Engineer: The target is the YbaK/aminoacyl-tRNA synthetase-associated domain-containing protein from Hyphomicrobiales. The binder covers a surface built from loops rich in proline and glycine, a strand, and short helical stretches, mixing greasy patches with charged ones. No laboratory measurements are used here: every structure and every effect on binding is a computed prediction.
Target sequence: MIFTSNELLAFLKDHGILAKTYEHPPVHTVEESRELRGDIPGVHTKNLFLRDAKRNFYLVVTGESTKINLKSLGPKIGANGKLSFAAPDALNDVLGIQPGSVSLLAAINDADKRATVVIDEALLAENPINCHPLTNTRTTSLSKDDILAFLTATGHALHYFSSSSDGGPET
Starting binder, the first template: SDEEEEELRREYRRLKRAYRRFRRAERRGASERTLYRLGRRLVRAYVNALEALINEPDLLKDFEYAAGQAIEAIRAYRRRQRQ

Folding the sequences together gives this model.
């Protein structure tokens, strides 16, 4: 089942998640995005839809400016072999969205829990955390408690990693 | 490694070229068949370049949006070919 943005916002409300959602025009350039983000408090997210060598899918959520190295990330999240980005067809099949609106909130479309949701601990220390609600013309501001409630409602277990330490060989 | 970084730079240059061609075609009102062909090239180049974009949040956002538009053009054209 594929949720619309309005159905997602209703889902949040029905589960007691009273998050503020901002409307804005679609952006076509980086400069347009920066102008709109200056008015929205909180940290914007970077959302990576990845797969490993065994075709397990991961939705990895970090702060927009957080530096990520896929080689060091793989061991931190328990990936089987090399991580790579999943193709847009897989993104649509698993999360019901296209590039440009990938966010944590797309987990609502993953009824079979095909994606492992992984969030950077540093991001969860921020408040609020800004995510697209299934469209790039809206931004929904969430607390950590809102994110936990959301994932409980979708039935996804929350996994963590720490971007502050590299995943080099430990043993 | 130096080889991996060179490959990422090549993938990024291919993406930039594919993006410019698609955007130019859009602005000029190119045919749906042309947008389909260029859109397929843009999506392929986008996927190949994602690792090069991972730590460039402004570029990642811009190319994600462009890839989404290209996918819609591909799907619209394919639906009409089935009629």
């Amino acid at each position: 089942m594929i949720f619309t943005s309005n159905e997602l916002l209703a889902f949040l409300k029905d589960h007691g998640i009273l998050a503020k959602t901002y409307e804005h025009p679609p952006v076509h350039t980086v400069e347009e995005s920066r102008e709109l983000r200056g008015d929205i408090p909180g940290v914007h997210t970077k959302n990576l839809f990845l797969r490993d060598a065994k075709r397990n899918f991961y939705l990895v959520v970090t702060g927009e400016s957080t530096k990520i190295n896929l080689k060091s990330l793989g061991p931190k999240i328990g990936a089987n072999g090399k991580l790579s980005f999943a193709a847009p067809d897989a993104l649509n099949d698993v999360l019901g969205i296209q590039p440009g609106s990938v966010s944590l909130l797309a987990a609502i479309n993953d009824a079979d829990k095909r994606a492992t949701v992984v969030i950077d601990e540093a991001l969860l220390a921020e408040n609020p955390i800004n995510c697209h609600p299934l469209t790039n013309t809206r931004t929904t501001s969430l607390s950590k408690d809102d994110i936990l409630a959301f994932l409980t409602a979708t039935g996804h277990a929350l996994h963590y990693f720490s971007s502050s330490s590299d995943g080099g060989p430990e043993t | 490694s130096d080889e991996e970084e060179e490959e990422l730079r090549r993938e990024y240059r291919r993406l930039k070229r594919a993006y410019r061609r698609f955007r130019r075609a859009e602005r000029r009102g190119a045919s749906e068949r042309t947008l389909y062909r260029l859109g397929r090239r843009l999506v392929r180049a986008y996927v190949n370049a994602l690792e090069a974009l991972i730590n460039e949040p402004d570029l990642l956002k811009d190319f994600e949006y462009a890839a989404g538009q290209a996918i819609e053009a591909i799907r619209a054209y394919r639906r009409r070919q089935r009629q």
What holds the two together?

Analyst: Mostly binder helices 2 and 3. In helix 2, the binder's I54 sits among the target's L48, I68, L70 and F85, while its backbone hydrogen-bonds to K46. In the loop that follows, N55 hydrogen-bonds through its side chain to the backbone of target I68. In helix 3, D58 pairs with target R34 and R37, K61 pairs with target E64, and I71 lies against P88, Q98 and P99.

Engineer: Step 1 is V43P, in helix 2. V43 only grazes the target's P88. What does proline do there?

Analyst: It ranks worse, so V43 stays in the template. P43 still only grazes P88, and the binder's N55 loses its contact with I68 while gaining a hydrogen bond to K46. Proline lacks the backbone hydrogen that helices use, so a strained helix is a likely reason.

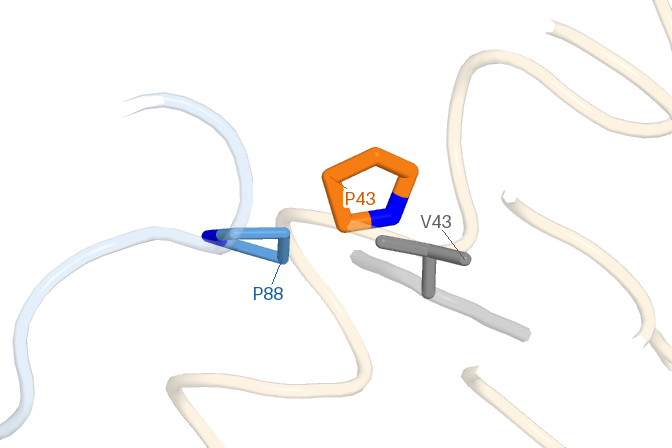
V43P beside the target's P88, with the old side chain gray, the new one orange and the target's residues blue. Dashes in these pictures mark polar contacts in a single prediction; a bond that most other predictions lack is treated as absent in the text.

Engineer: Step 2 is I54M, at the end of helix 2, where I54 touches L48, I68, L70 and F85 of the target. Can a more flexible greasy chain replace it?

Analyst: The prediction hardly moves: M54 ranks about level, and the template keeps I54. M54 retains L70, F85 and the backbone hydrogen bond to K46, but not the contacts with L48 and I68. Both side chains are hydrophobic, which probably explains the tolerance.

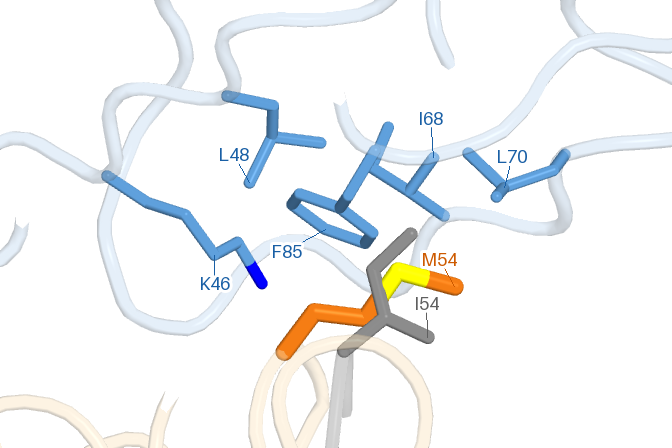
I54M among the target's K46, L48, I68, L70 and F85.

Engineer: Step 3 is A67P, within helix 3. A67 rests on the target's P99. Does proline suit a surface already rich in proline?

Analyst: This replacement is predicted to weaken binding greatly, and A67 stays. The pose shifts, P67 makes only slight contact with P88 and P99, and the binder's D58 loses its salt bridge with R34. As at V43, proline probably disturbs the helix.

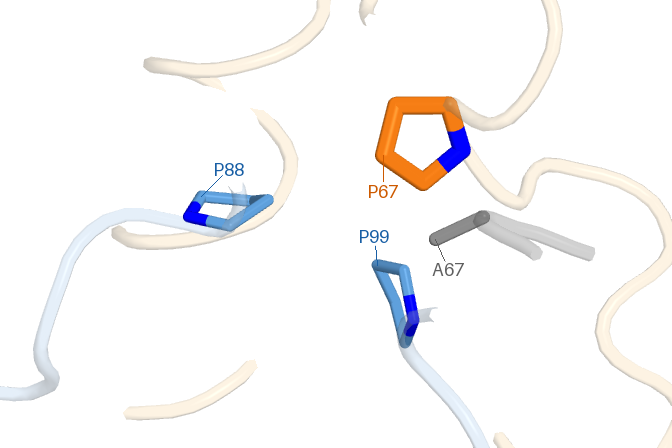
A67P near the target's P88 and P99.

Engineer: Step 4 is E51F, in helix 2. E51 lies against the target's L70, with F85 nearby. Would an aromatic ring do more?

Analyst: F51 ranks far worse, and the template is unchanged. The model cannot place this variant reliably, so its contacts can't be read. Swapping a charged side chain for a bulky greasy one may be at fault, but that is only a guess.

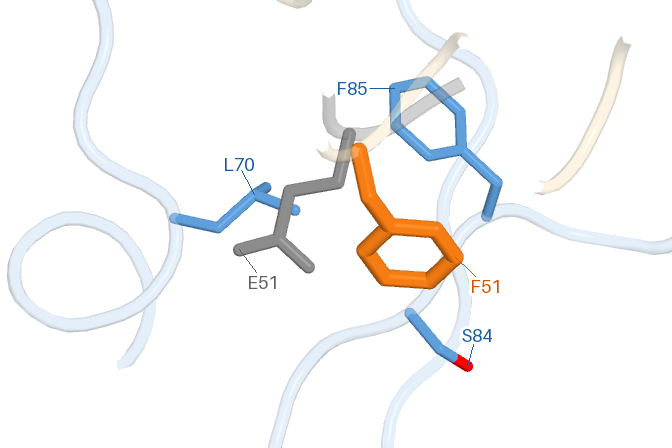
E51F with the target's L70, S84 and F85.

Engineer: Step 5 is E64Y, in helix 3. The binder's E64 touches the target's P99. What happens with a large aromatic?

Analyst: It ranks worse, so E64 remains. Y64 moves its contact from P99 to G100, and the binder's L60 comes away from K46. The ring's extra size may be awkward here.

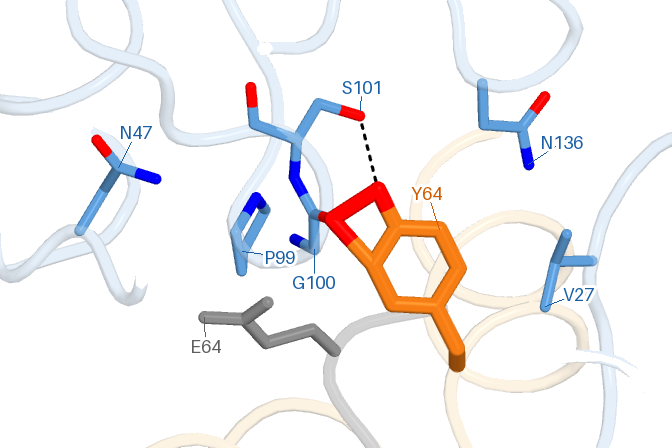
E64Y with the target's V27, N47, P99, G100, S101 and N136.

Engineer: Step 6 is N55I, in the loop between helices 2 and 3. N55 touches the target's K67 and I68 and hydrogen-bonds to the I68 backbone. Could a greasy side chain serve instead?

Analyst: Binding is predicted to weaken, and N55 stays. The pose shifts, leaving I55 with a faint contact to F85. Isoleucine's side chain cannot form hydrogen bonds, so losing the one to I68 is a plausible cause.

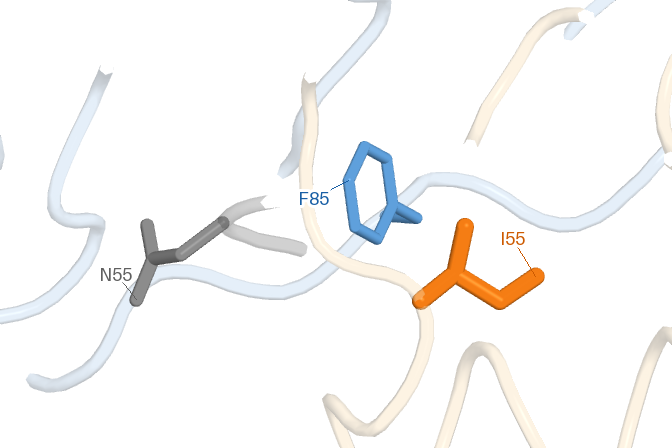
N55I near the target's F85, with the old binder laid onto the new pose.

Engineer: Step 7 returns to E51, which still touches the target's L70, this time with E51L. Is leucine easier to fit than phenylalanine?

Analyst: Not by this prediction: L51 also ranks far worse, and E51 is kept. Again the pose is too uncertain to read contacts from. Since F51 and L51 both fare badly, a hydrophobic side chain seems a poor substitute for the charged one.

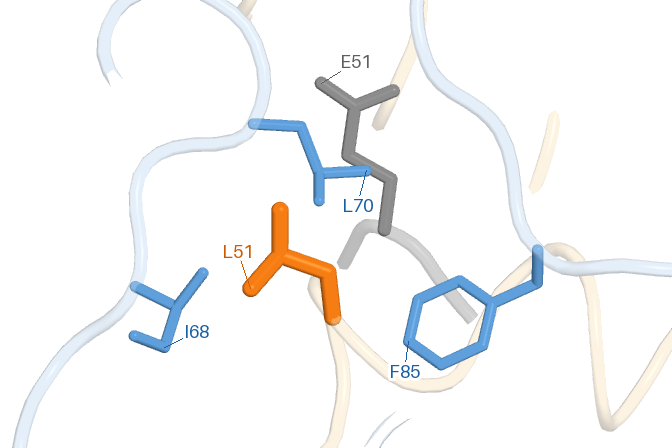
E51L with the target's I68, L70 and F85.

Engineer: Step 8 is L15A, in helix 1. L15 has no lasting contact with the target. Is it free to shrink?

Analyst: Apparently not; A15 ranks worse, and the template keeps L15. A15 has no steady target contact either, though the binder's N55 loses its touch on I68. Alanine is much smaller, so the binder's own packing may suffer.

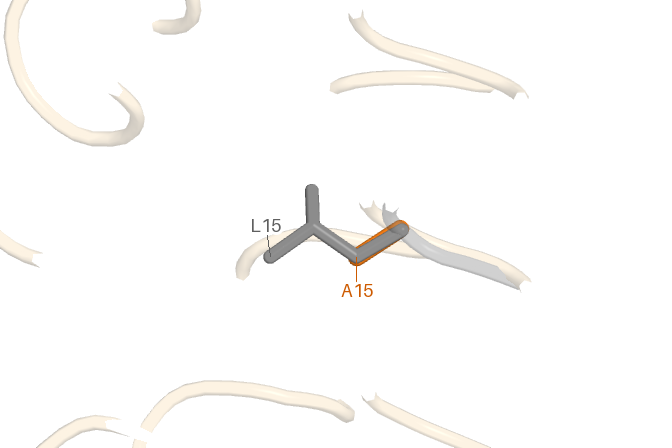
L15A, with no target residue close enough to be drawn.

Engineer: Step 9 is L59E, in helix 3. L59 brushes the target's V30. What does a charge do there?

Analyst: It is predicted to weaken binding, so L59 stays. E59 has no steady target contact, and the binder's I71 loses P88, although K61 and Y65 pick up V30 and T29. Replacing a greasy side chain with a charged one is a likely cost.

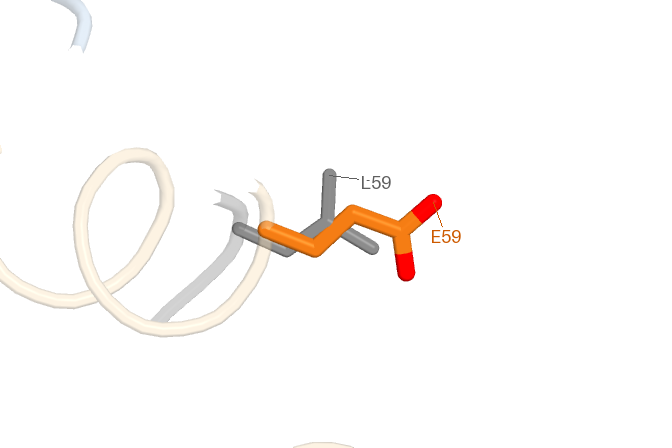
L59E, with no target residue close enough to be drawn.

Engineer: Step 10 is N55D. N55 still holds K67, I68 and the I68 backbone, and the target's lysines are close. Does a negative charge help?

Analyst: N55D ranks far worse, and N55 is retained. That is surprising locally: D55 keeps all those contacts and adds a salt bridge with K46. Elsewhere, the binder's P57, L60 and E64 lose contacts with the target's E64, K46 and P99. Why the whole fares so badly is not clear from this.

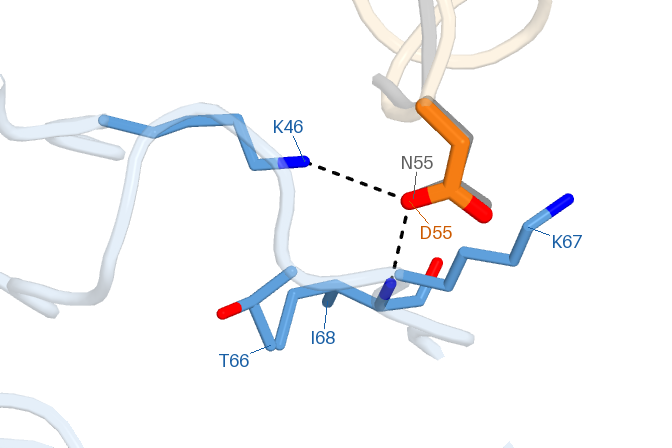
N55D with the target's K46, T66, K67 and I68.

Engineer: Step 11 is L59I, a gentler replacement at the residue that brushes V30. Does staying greasy rescue the position?

Analyst: I59 still ranks worse, leaving L59 in place. It has no steady target contact, and the binder's L60, E64 and A67 lose theirs with K46 or P99. Isoleucine is as greasy as leucine but branches differently, so shape may matter as well as polarity.

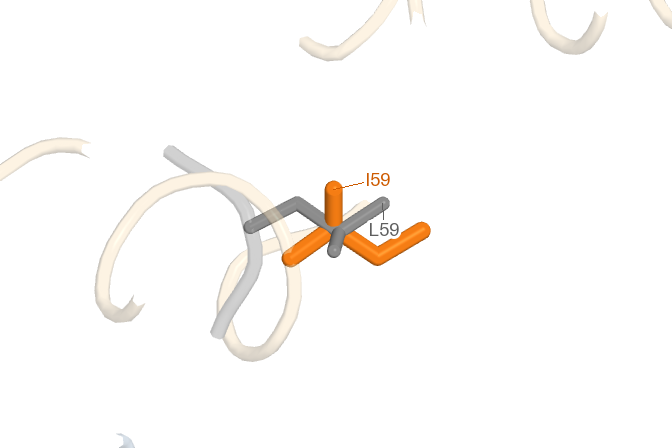
L59I, with no target residue close enough to be drawn.

Engineer: Step 12 is E64Q, at the helix 3 residue resting on the target's P99. This keeps the approximate size but drops the charge. What follows?

Analyst: Q64 is predicted to strengthen binding, and it enters the template. It touches P99 just as E64 does, so the listed contacts don't explain the gain. Losing the negative charge without adding bulk may help, which would also fit the poorer result for Y64.

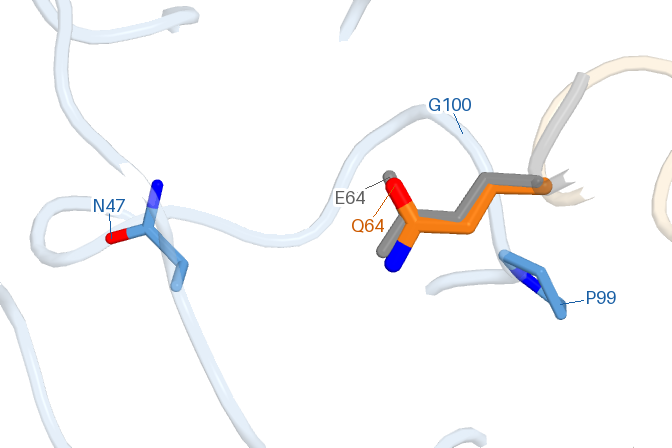
E64Q with the target's N47, P99 and G100.

Engineer: Step 13 is L60Y, on the template carrying Q64. L60, in helix 3, touches the target's K46. Can tyrosine reach further?

Analyst: It does reach further, yet it ranks far worse, so L60 stays. Y60 touches K46 and F85 and hydrogen-bonds to the backbone of N47. Those added contacts don't account for the drop; tyrosine's greater bulk may carry a cost they don't show.

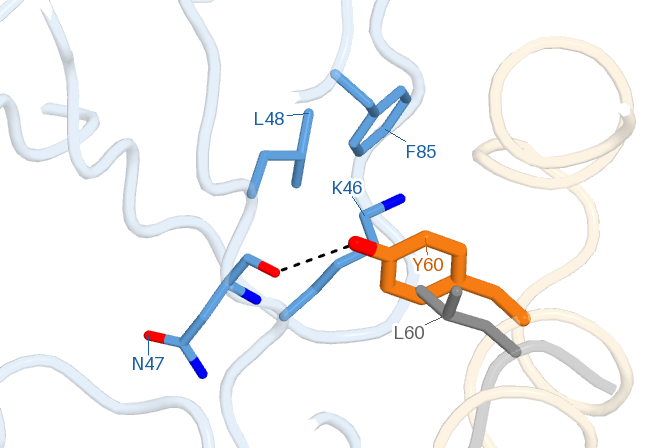
L60Y with the target's K46, N47, L48 and F85.

Engineer: Step 14 is L42F, in helix 2. L42 has no steady contact with the target. Does a larger ring change anything?

Analyst: It ranks better, and F42 joins Q64 in the template. F42 doesn't steadily touch the target either. The binder's E72 gains Q98 while A67 loses P99, a mixed exchange that leaves the cause open. Better packing inside the binder is possible.

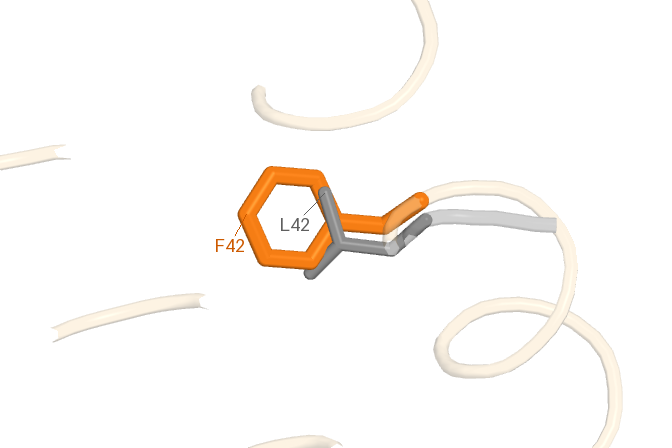
L42F, with no target residue close enough to be drawn.

Engineer: Step 15 is P57V, at the start of helix 3. P57 touches the target's E64. Is the proline needed?

Analyst: The prediction suggests so: V57 ranks far worse, and P57 stays. The variant's pose is too uncertain to give contacts. Valine lacks proline's rigid ring, which may help set up this helix start.

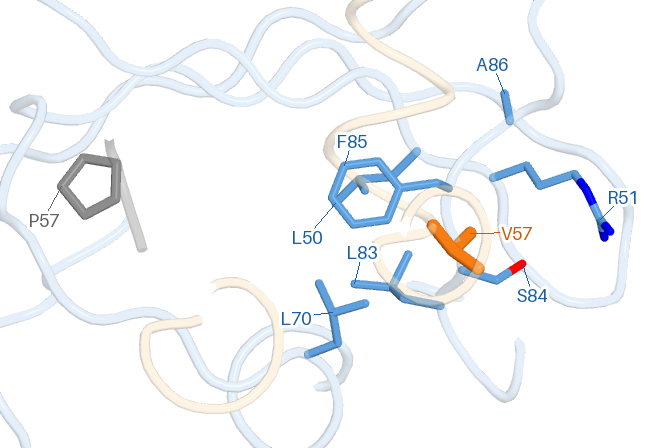
P57V with the target's L50, R51, L70, L83, S84, F85 and A86, the variant laid onto the earlier design's pose.

Engineer: Step 16 is Y65F, in helix 3. In the current template Y65 touches the target's P26 and N136. Does its hydroxyl matter?

Analyst: Seemingly little; F65 ranks about equal, and the template keeps Y65. F65 still touches N136 but loses P26. Keeping the aromatic ring is probably enough to hold the prediction steady.

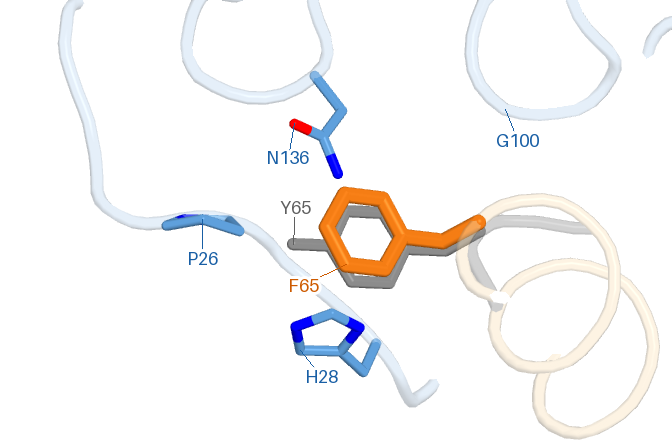
Y65F with the target's P26, H28, G100 and N136.

Engineer: Step 17 is K61M, in helix 3. K61 forms a salt bridge with the target's E64, though it also sits near the like-charged R37. Is the trade worth making?

Analyst: No, M61 is predicted to weaken binding sharply, so K61 remains. It only skims S33 and E64. Methionine has no charge, so the lost salt bridge probably outweighs any relief from R37.

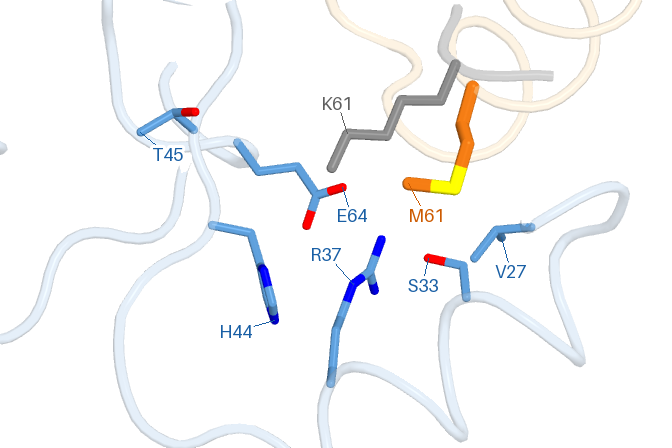
K61M with the target's V27, S33, R37, H44, T45 and E64.

Engineer: Step 18 is E51N, a polar replacement where E51 touches the target's L70. Does polarity suffice?

Analyst: N51 ranks worse, and E51 stays. It makes no steady target contact, even as the binder's Y65 gains V27 and G100. Asparagine is shorter and uncharged, so it may not reach L70 as glutamate does.

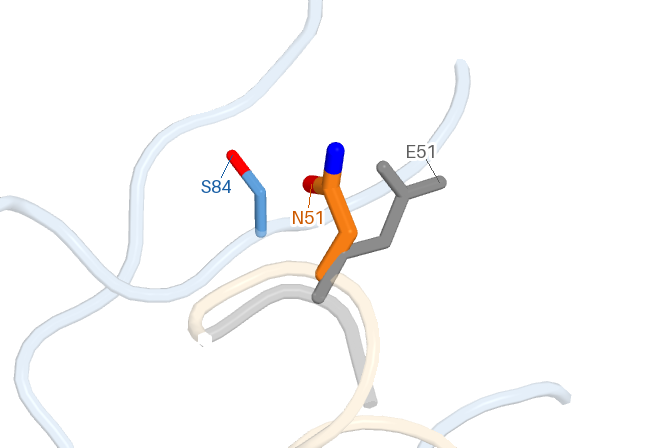
E51N near the target's S84, with the old binder laid onto the new pose.

Engineer: Which design stands at the end?

Analyst: The overall best is the start with E64Q/L42F, and it ranks better than the start.
Final binder: SDEEEEELRREYRRLKRAYRRFRRAERRGASERTLYRLGRRFVRAYVNALEALINEPDLLKDFQYAAGQAIEAIRAYRRRQRQ

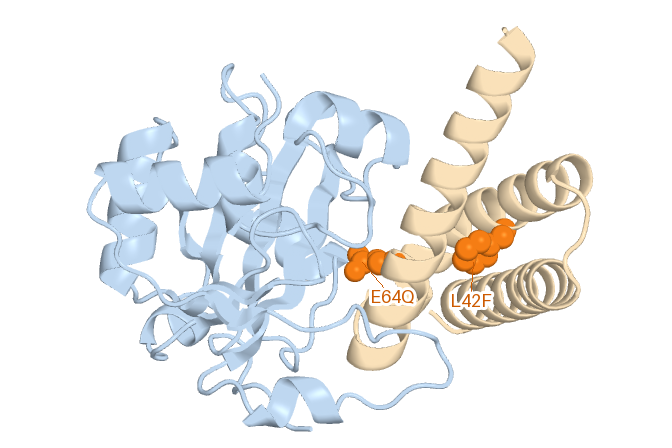
The whole final complex, target pale blue and binder pale orange, with the side chains that differ from the start as orange spheres.

Engineer: So what does this target want from a binder?

Analyst: The predictions favor a greasy side chain at 54 against L48, I68, L70 and F85, where I and M rank alike. They favor N at 55, facing I68; neither I nor D replaces it, even though D gains a salt bridge. K61 should keep its positive charge for the target's E64, and D58 faces R34 and R37, though no step tests D58 directly. At 51, E beats F, L and N. At 64, Q beats E, and E beats Y, which favors a neutral polar side chain of modest size beside P99. Position 65 accepts Y or F.

Leucine is favored at 59 and 60, as is proline at 57. Residues away from the target count too: L15 outranks A, and F42 outranks L. What to avoid is proline at 43 or 67 within the helices, and trusting added contacts alone, as Y60 and D55 show.